Student: The target is a bacterial winged helix-turn-helix domain-containing protein, with this sequence: LAATRVRRGGQPVHLTATEFKLLARLVRQAGQVVTHRALLTDVWGADHAEHTHYLRLYMSQLRAKLEAEPAEPHWLLTEPGIGYRLRAGEEPG

The starting minibinder is: SNAERNKAEFIIEAKSGRTIEIIIRPEGKTAEVEVSIDGGKPRKTILPAKEAFQLVASLMEKWAAQ

Co-folded model of the target and the binder:
Amino acid sequence: LAATRVRRGGQPVHLTATEFKLLARLVRQAGQVVTHRALLTDVWGADHAEHTHYLRLYMSQLRAKLEAEPAEPHWLLTEPGIGYRLRAGEEPG
Amino acid sequence: SNAERNKAEFIIEAKSGRTIEIIIRPEGKTAEVEVSIDGGKPRKTILPAKEAFQLVASLMEKWAAQ
């Protein structure tokens, strides 16, 4: 998942199993905020629901692999205090 | 607003060695979806943007989890 104009037929980006699961969970609800707890529970299990710093690190790694400008993400958005959201292409108006 | 294009490219590799490449180009509420299997001929369709991403999620879950 790379949101750049130069990624048509570009090189594939390898994701670890955990990174892949995290991305798939966000894609499942693209356009909607997925809470920190939901992401942690669904990817790492209920025993890890409080490990928000791990989630933050994995999201940073995904952005580094998938965003054209990881510091200004286009696809993998933070909703502060709530969770993360994958952009679904809806026009902001 | 004219030279820039948003696209999301997914390359999913199953444990069987099969690959599927999906390119989603959202534009407002719809998206052009292009799918290639094992490097084969791409097939294009237009879907609502949410459905395009849900298709990708289903494929990711089926292919990687199997």

Tutor: All structures and outcomes here come from computer prediction, and none is measured.

Student: How do the binder mutations Lys7→Leu, Ala49→Tyr and Ser58→Gln alter recognition of the target?

Tutor: Predicted recognition worsens sharply, and no reliable binding arrangement emerges. In the parent, the best design so far, Ser58 hydrogen-bonds to target Arg28, while Lys7 and Ala49 only graze the target. Losing that bond or adding bulk could matter, but the effects can't be separated.

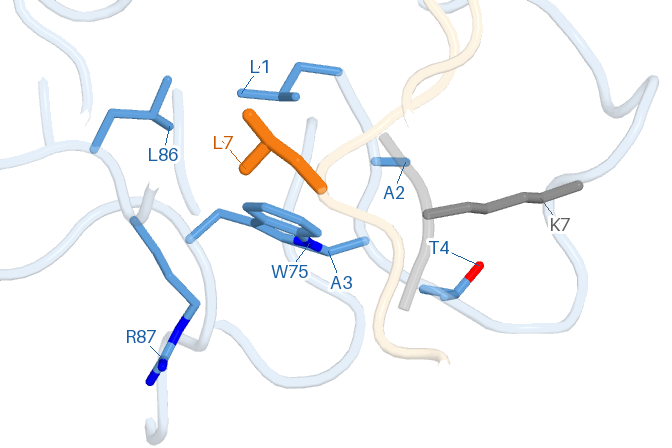
Lys7→Leu laid onto the parent's pose near target Ala3, Thr4 and Trp75, with the old side chain gray, the new one orange and target residues blue. These views use one predicted model apiece and draw its polar contacts as dashes; a bond that most other predictions lack is treated as absent in the text.

Student: Following Phe10→Trp and Glu61→Gln, how does the binder compare with the parent?

Tutor: It is predicted to bind worse, with its placement uncertain. The parent's Phe10 rests against target Val27, and its Glu61 forms a salt bridge with target Arg28. Tryptophan may be too large, and glutamine lacks the charge for that bridge.

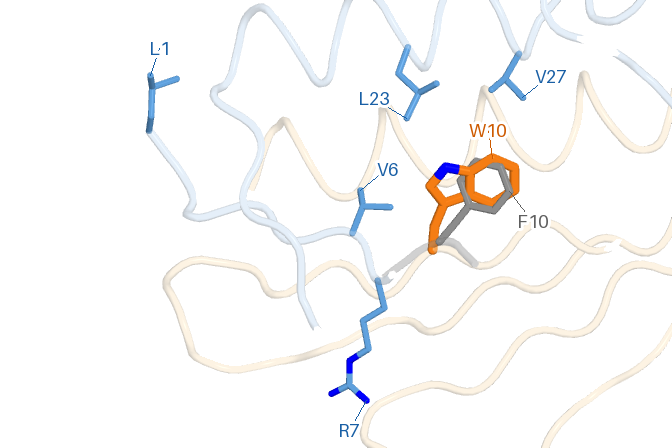
Phe10→Trp with target Val6, Leu23 and Val27.

Student: How does the design with Gly28→Ala, Phe53→Ile and Glu61→Gln stack up?

Tutor: Behind the parent in predicted binding, again without a dependable pose. Gly28 is peripheral, but Phe53 covers a hydrophobic patch of target Val27, Ala30, Leu86 and Ala88. Isoleucine may not span it, though Glu61 also loses its charge.

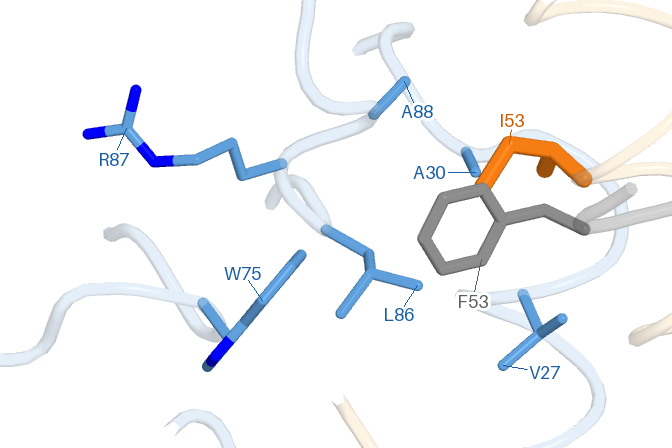
Phe53→Ile laid onto the parent's pose near target Val27, Ala30, Leu86 and Ala88.

Student: What do Ala8→Val, Glu9→Leu and Pro26→Ile do to recognition?

Tutor: Predicted recognition is about unchanged, so the parent stays. Val8 keeps alanine's contact with target Trp75, and Leu9 leans on target Arg7, but Ile26 loses proline's contacts with target Trp75 and Gly89. As the binder shifts, its Phe10 gains target Val6 and its Phe53 loses target Leu86. The gains and losses may cancel.

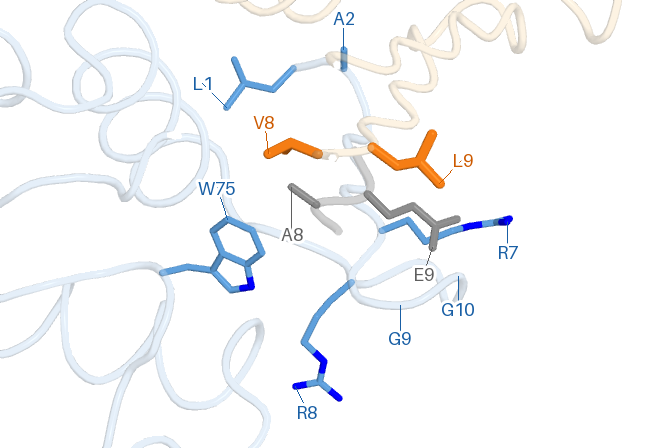
Glu9→Leu and Ala8→Val with target Arg7, Arg8 and Trp75.

Student: How does the binder compare after Phe10→Ala alone?

Tutor: It is predicted to bind far worse, and no trustworthy pose remains. Here the mutation is isolated: the ring that met target Val27 shrinks to a methyl group. This strand position apparently needs a substantial side chain, whether to fill the interface or to support the binder's fold.

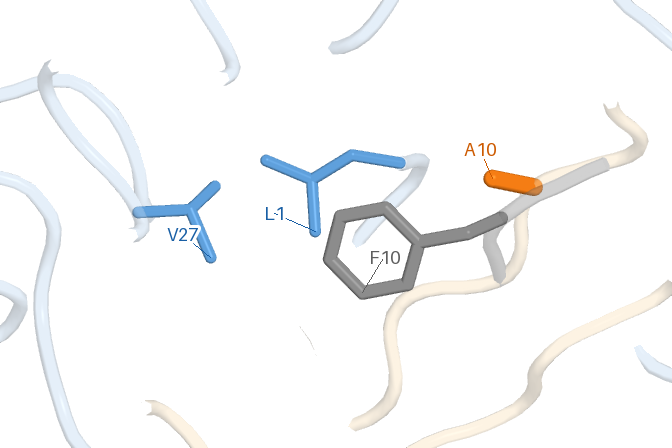
Phe10→Ala laid onto the parent's pose near target Leu1 and Val27.

Student: Where does Ala52→Gly stand against the parent?

Tutor: Ahead in predicted binding, and it becomes the parent. Neither residue at this helix position steadily contacts the target, so the effect seems indirect. The pose shifts: binder Glu9 forms a backbone hydrogen bond with target Arg7, Phe10 reaches target Val6, and Asn6 meets target Gly89. Meanwhile, binder Ala8, Ile11 and Phe53 lose target Trp75, Pro12 and Leu86, respectively. Removing the methyl group may let the binder settle into strand pairing with the target.

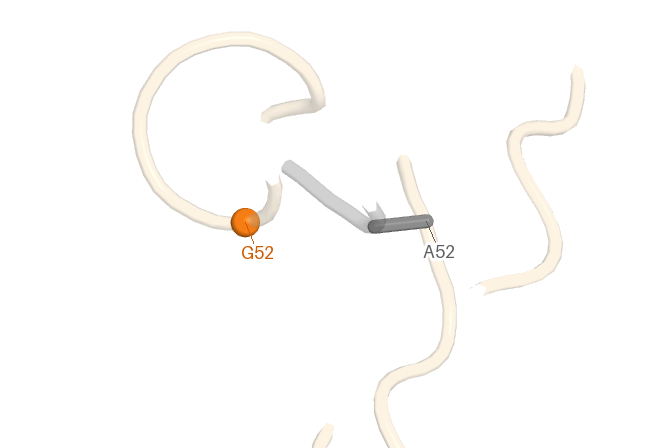
Ala52→Gly, with no target residue close enough to be drawn.

Student: How do Arg5→Leu and Phe10→Tyr affect recognition?

Tutor: Predicted recognition improves, and both are carried forward. Tyr10 meets target Val6 and Val27 just as phenylalanine did. Binder Arg5 only brushed target His74 and Trp75, and leucine makes no lasting contact. Binder Gln54 also leaves target Arg28, so the contacts don't explain the gain.

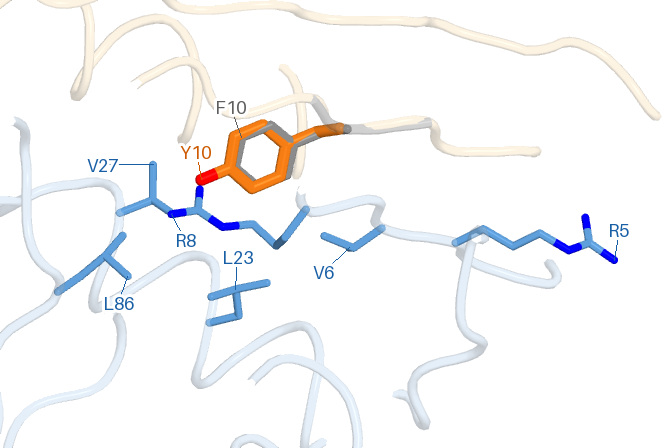
Phe10→Tyr with target Val6, Leu23, Val27 and Leu86.

Student: After Asn2→His, Glu9→Met and Glu61→Val, how does binding compare?

Tutor: It is expected to be far worse, with no reliable docking. Asn2 has no steady partner, but the parent's Glu9 and Glu61 form salt bridges with target Arg7 and Arg28, respectively. Neither methionine nor valine can supply the negative charge, a plausible cause of the drop.

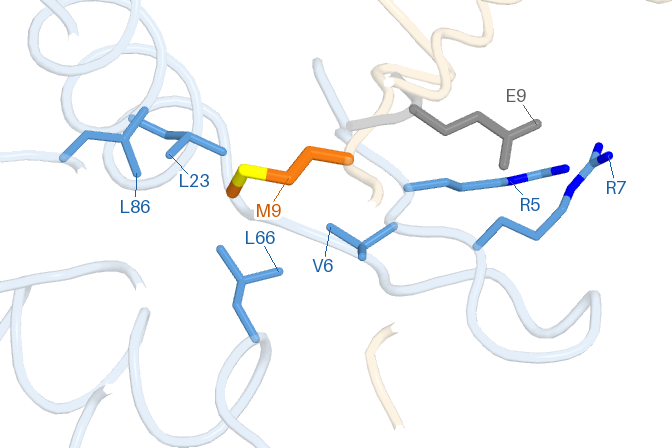
Glu9→Met with target Arg5, Val6 and Arg7.

Student: How do Asn6→Met, Glu9→Gln and Ala14→Ile stack up?

Tutor: Far behind in predicted binding. Met6 keeps the contact with target Gly89, and Ile14 sits more closely against target Ala2 than alanine did. Gln9 retains the backbone bond to target Arg7 but loses the salt bridge and side-chain packing. That suggests glutamate helps in this pose, although the other mutations could contribute.

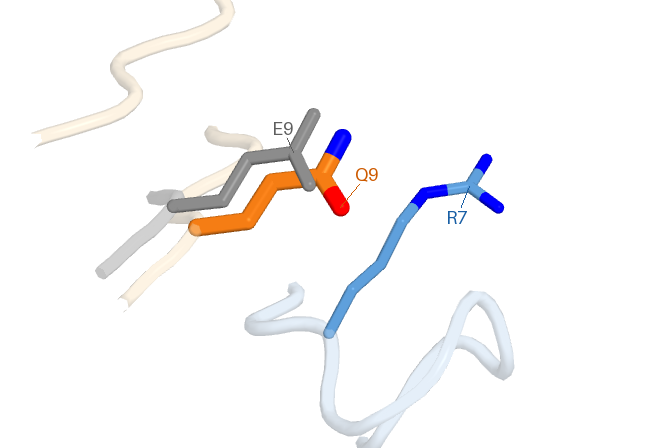
Glu9→Gln with target Arg7.

Student: What happens to recognition with Asn6→Lys, Ile11→Leu and Ala64→Met?

Tutor: It worsens greatly in the prediction, leaving the pose unresolved. In the parent, Asn6 touches target Gly89, Ile11 pairs its backbone with target Arg5, and Ala64 lies against target Phe20. Leucine favors strands less than isoleucine does, and methionine may crowd that ring, but neither explanation is isolated.

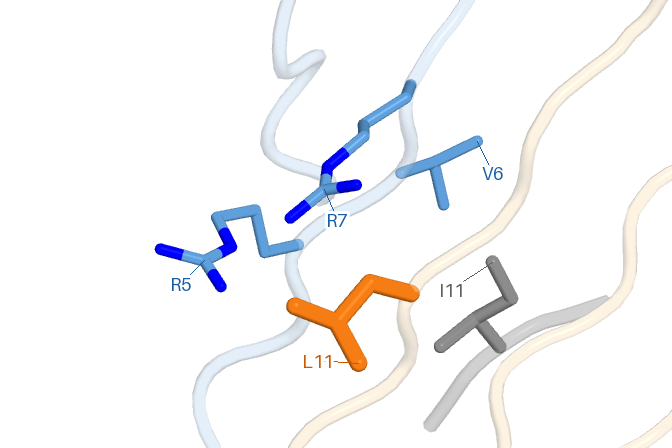
Ile11→Leu with target Arg5, Val6 and Arg7.

Student: How does the binder compare following Ala8→Leu, Tyr10→Phe and Ser16→Thr?

Tutor: It is predicted to bind far better, and this design is the new parent. Ala8 had no steady contact, whereas leucine reaches a hydrophobic cluster of target Leu66, Trp75 and Leu86. Phe10 keeps target Val6 and trades Val27 for Leu23, while position 16 stays off the interface.

Binder Pro26 now meets target Trp75 and Gly89, and Phe53 regains target Leu86, though Asn6 loses target Gly89 and Met60 loses target Leu23. Filling the cluster is an appealing explanation, but the three mutations share the credit.

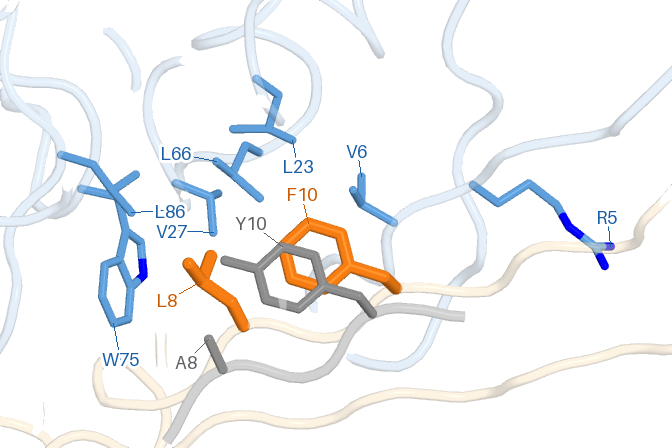
Tyr10→Phe and Ala8→Leu with target Val6, Leu23, Leu66, Trp75 and Leu86.

Student: Where do Leu8→Ala, Glu13→Lys and Ala14→Val leave the design?

Tutor: Far behind the parent in predicted binding. Ala8 no longer reaches the hydrophobic cluster, and binder Pro26 and Phe53 lose target Trp75 and Leu86, respectively. Val14 has no steady contact. This fits an anchoring role for Leu8, but Lys13 also gives up glutamate's backbone bond to target Ala3.

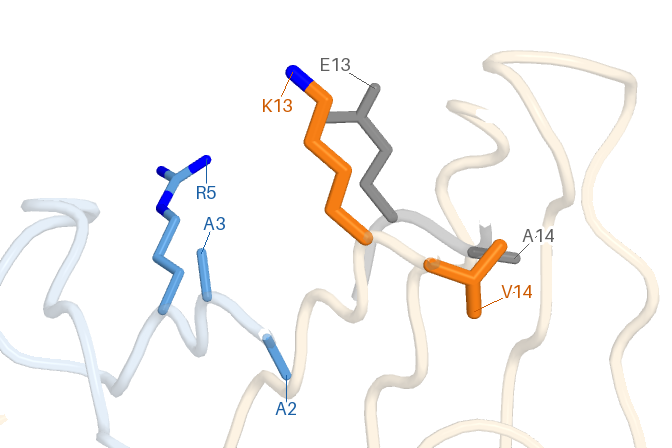
Glu13→Lys and Ala14→Val with target Ala2, Ala3 and Arg5.

Student: How do Leu5→Met and Glu61→Pro change recognition?

Tutor: Predicted recognition worsens. Met5 lacks the backbone hydrogen bonding that Leu5 makes to target His74 and Trp75 in this parent. Pro61 removes the salt bridge to target Arg28 and may distort the helix, which would fit binder Ser58 losing that arginine and Phe53 losing target Val27.

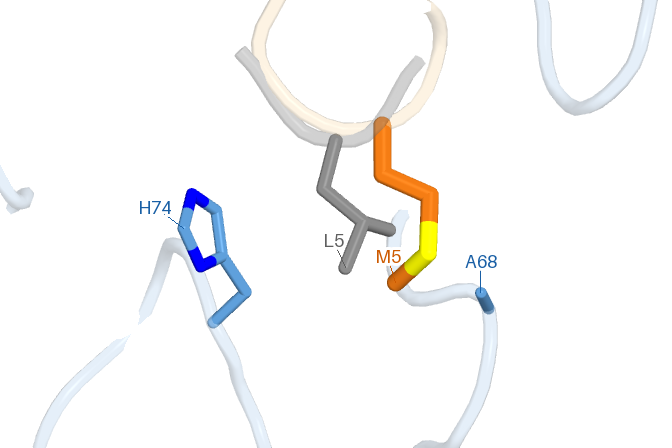
Leu5→Met with target Ala68 and His74.

Student: With Lys7→Arg, Phe53→Gln and Gln54→Val, how does binding compare?

Tutor: It is modelled as far worse. Positions 7 and 54 stay marginal. Gln53 hydrogen-bonds to the backbone of target Ala30 but abandons Val27, Leu86 and Ala88, and binder Leu8 loses target Leu66. A polar bond seems a poor exchange for a ring covering a hydrophobic surface.

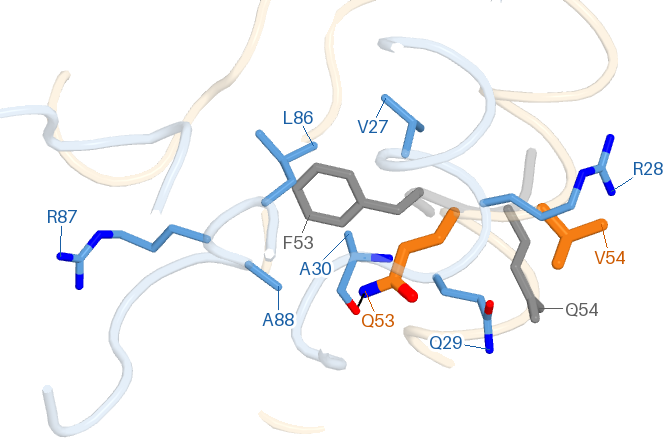
Phe53→Gln and Gln54→Val with target Val27, Arg28, Ala30 and Leu86.

Student: How does the design with Leu5→Arg, Ser58→Asp and Lys62→Glu stack up?

Tutor: Roughly level in predicted binding, so the parent is kept. Asp58 turns serine's hydrogen bond with target Arg28 into a salt bridge, while binder Arg5 loses the backbone bonding to target His74 and Trp75. Position 62 stays clear of the target. The changes may offset each other, or each may matter little.

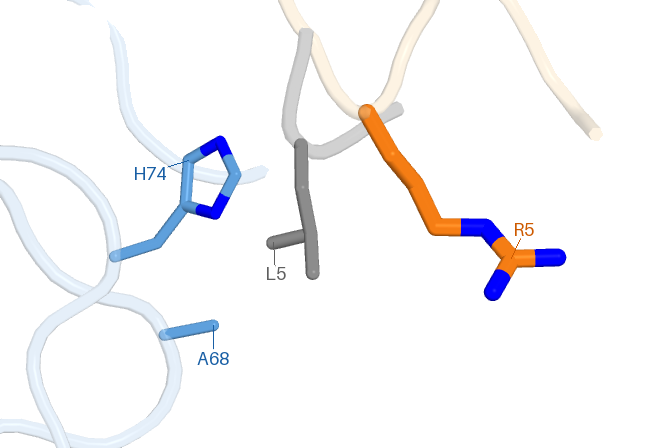
Leu5→Arg with target Ala68 and His74.

Student: What is the effect of Lys7→Ile, Phe10→Trp and Phe53→Ile on recognition?

Tutor: Predicted recognition falls steeply, and the binder can't be placed with confidence. Lys7 only skims target Trp75, but Phe10 sits against target Val6 and Leu23, and Phe53 covers the patch around target Val27. Both ring replacements appeared in earlier designs that fell behind, hinting that shape matters as well as hydrophobicity.

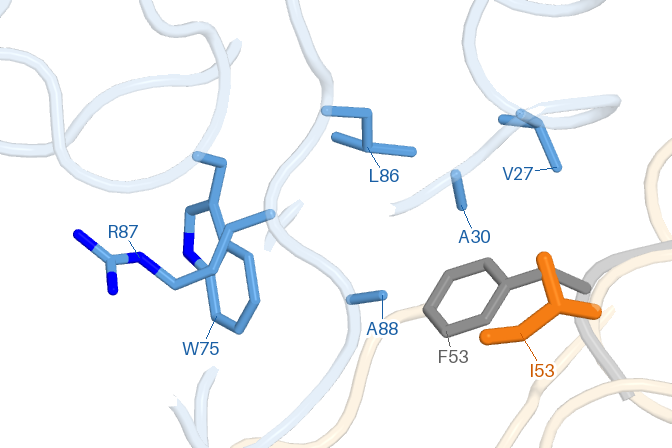
Phe53→Ile with target Val27, Ala30, Leu86 and Ala88.

Student: Following Met60→Val and Glu61→Phe, how does the binder compare?

Tutor: It is predicted to bind far worse. Met60 stretches across Phe20, Ala24 and Val27 on the target's helix, whereas the shorter valine reaches only Phe20. Phe61 lies against target Ala24 and Arg28 but cannot form the salt bridge, and binder Ser58 loses its bond to that arginine. The new packing apparently doesn't make up for these losses.

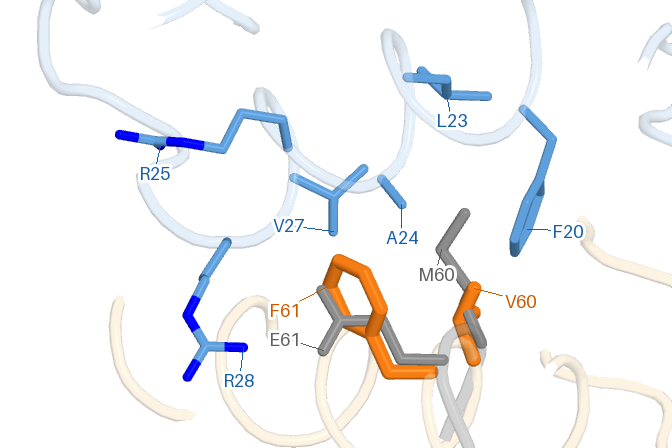
Met60→Val and Glu61→Phe with target Phe20, Ala24, Val27 and Arg28.

Student: Where do Leu8→Phe, Glu21→Asp and Pro26→Leu stand?

Tutor: Far behind in predicted binding. Phe8 keeps target Trp75 and Leu86 but misses Leu66, and Leu26 keeps target Trp75 but loses Ala88 and Gly89. Asp21 drops a faint contact with target Arg7. Binder Ile11 and Ile12 also lose packing with target Arg5 and Thr4, so the added bulk may unsettle the paired strands.

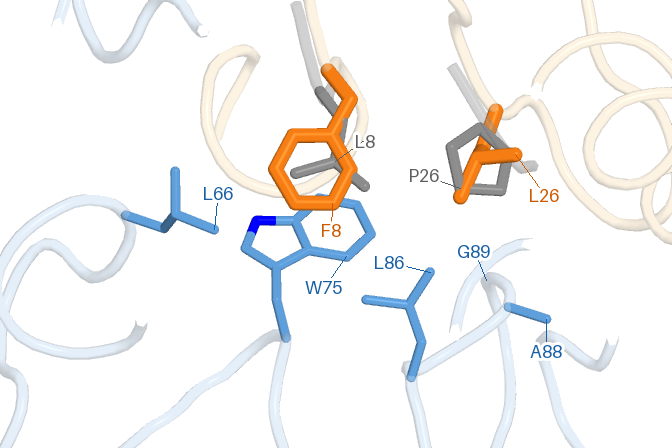
Leu8→Phe and Pro26→Leu with target Leu66, Trp75, Leu86, Ala88 and Gly89.

Student: How do Leu8→Glu, Pro26→Phe and Phe53→Gln alter recognition?

Tutor: Predicted recognition worsens sharply, with no credible pose. All three parent residues cover the surface around target Trp75 and Leu86. Glutamate would bring a charge into the hydrophobic cluster, glutamine replaces a nonpolar ring, and phenylalanine may not fit where compact proline does.

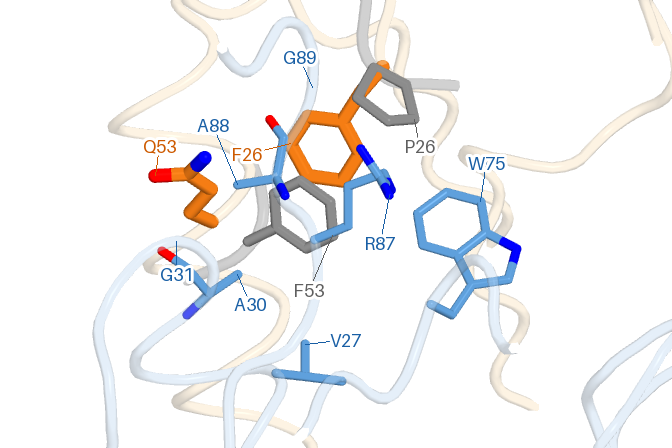
Phe53→Gln and Pro26→Phe laid onto the parent's pose near target Val27, Ala30, Trp75 and Ala88.

Student: Which design is best overall?

Tutor: The one carrying Arg5→Leu, Ala8→Leu, Ser16→Thr and Ala52→Gly, with phenylalanine restored at position 10. It has a confidently modelled interface and is predicted to bind far better than the start. Its sequence is: SNAELNKLEFIIEAKTGRTIEIIIRPEGKTAEVEVSIDGGKPRKTILPAKEGFQLVASLMEKWAAQ

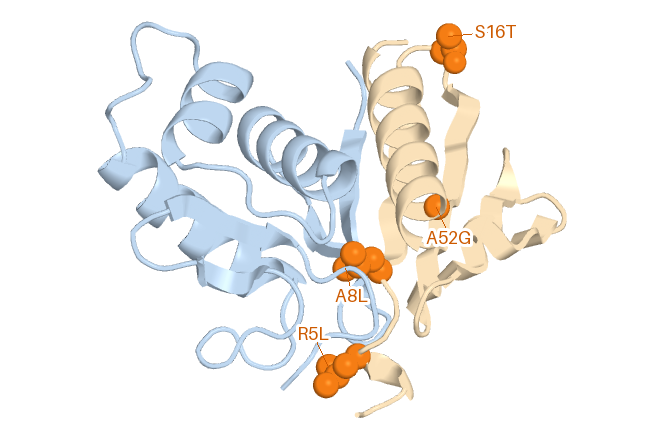
The final complex, with the target pale blue, the binder pale orange and side chains that differ from the start as orange spheres.

Student: What does this target want from a binder?

Tutor: The predictions favor a strand that pairs with the target's edge, using the backbones of binder Glu9, Ile11 and Glu13 against target Arg7, Arg5 and Ala3. Along that strand, they favor leucine at position 8 for target Leu66, Trp75 and Leu86, phenylalanine or tyrosine at 10 beside target Val6, and probably glutamate at 9. Compact Pro26 suits the surface by target Trp75.

On the binder's helix, they favor glycine at 52, Phe53 over target Val27 and Leu86, and the long Met60 across target Phe20, Ala24 and Val27. Target Arg28 appears to prefer glutamate at 61, with serine or aspartate at 58.

They argue against alanine or tryptophan at 10, polar residues at 8 or 53, and trading away the charge at 61 or the reach at 60. Only Phe10→Ala and Ala52→Gly are isolated changes, so the other preferences are inferences from combined mutations and modelled contacts.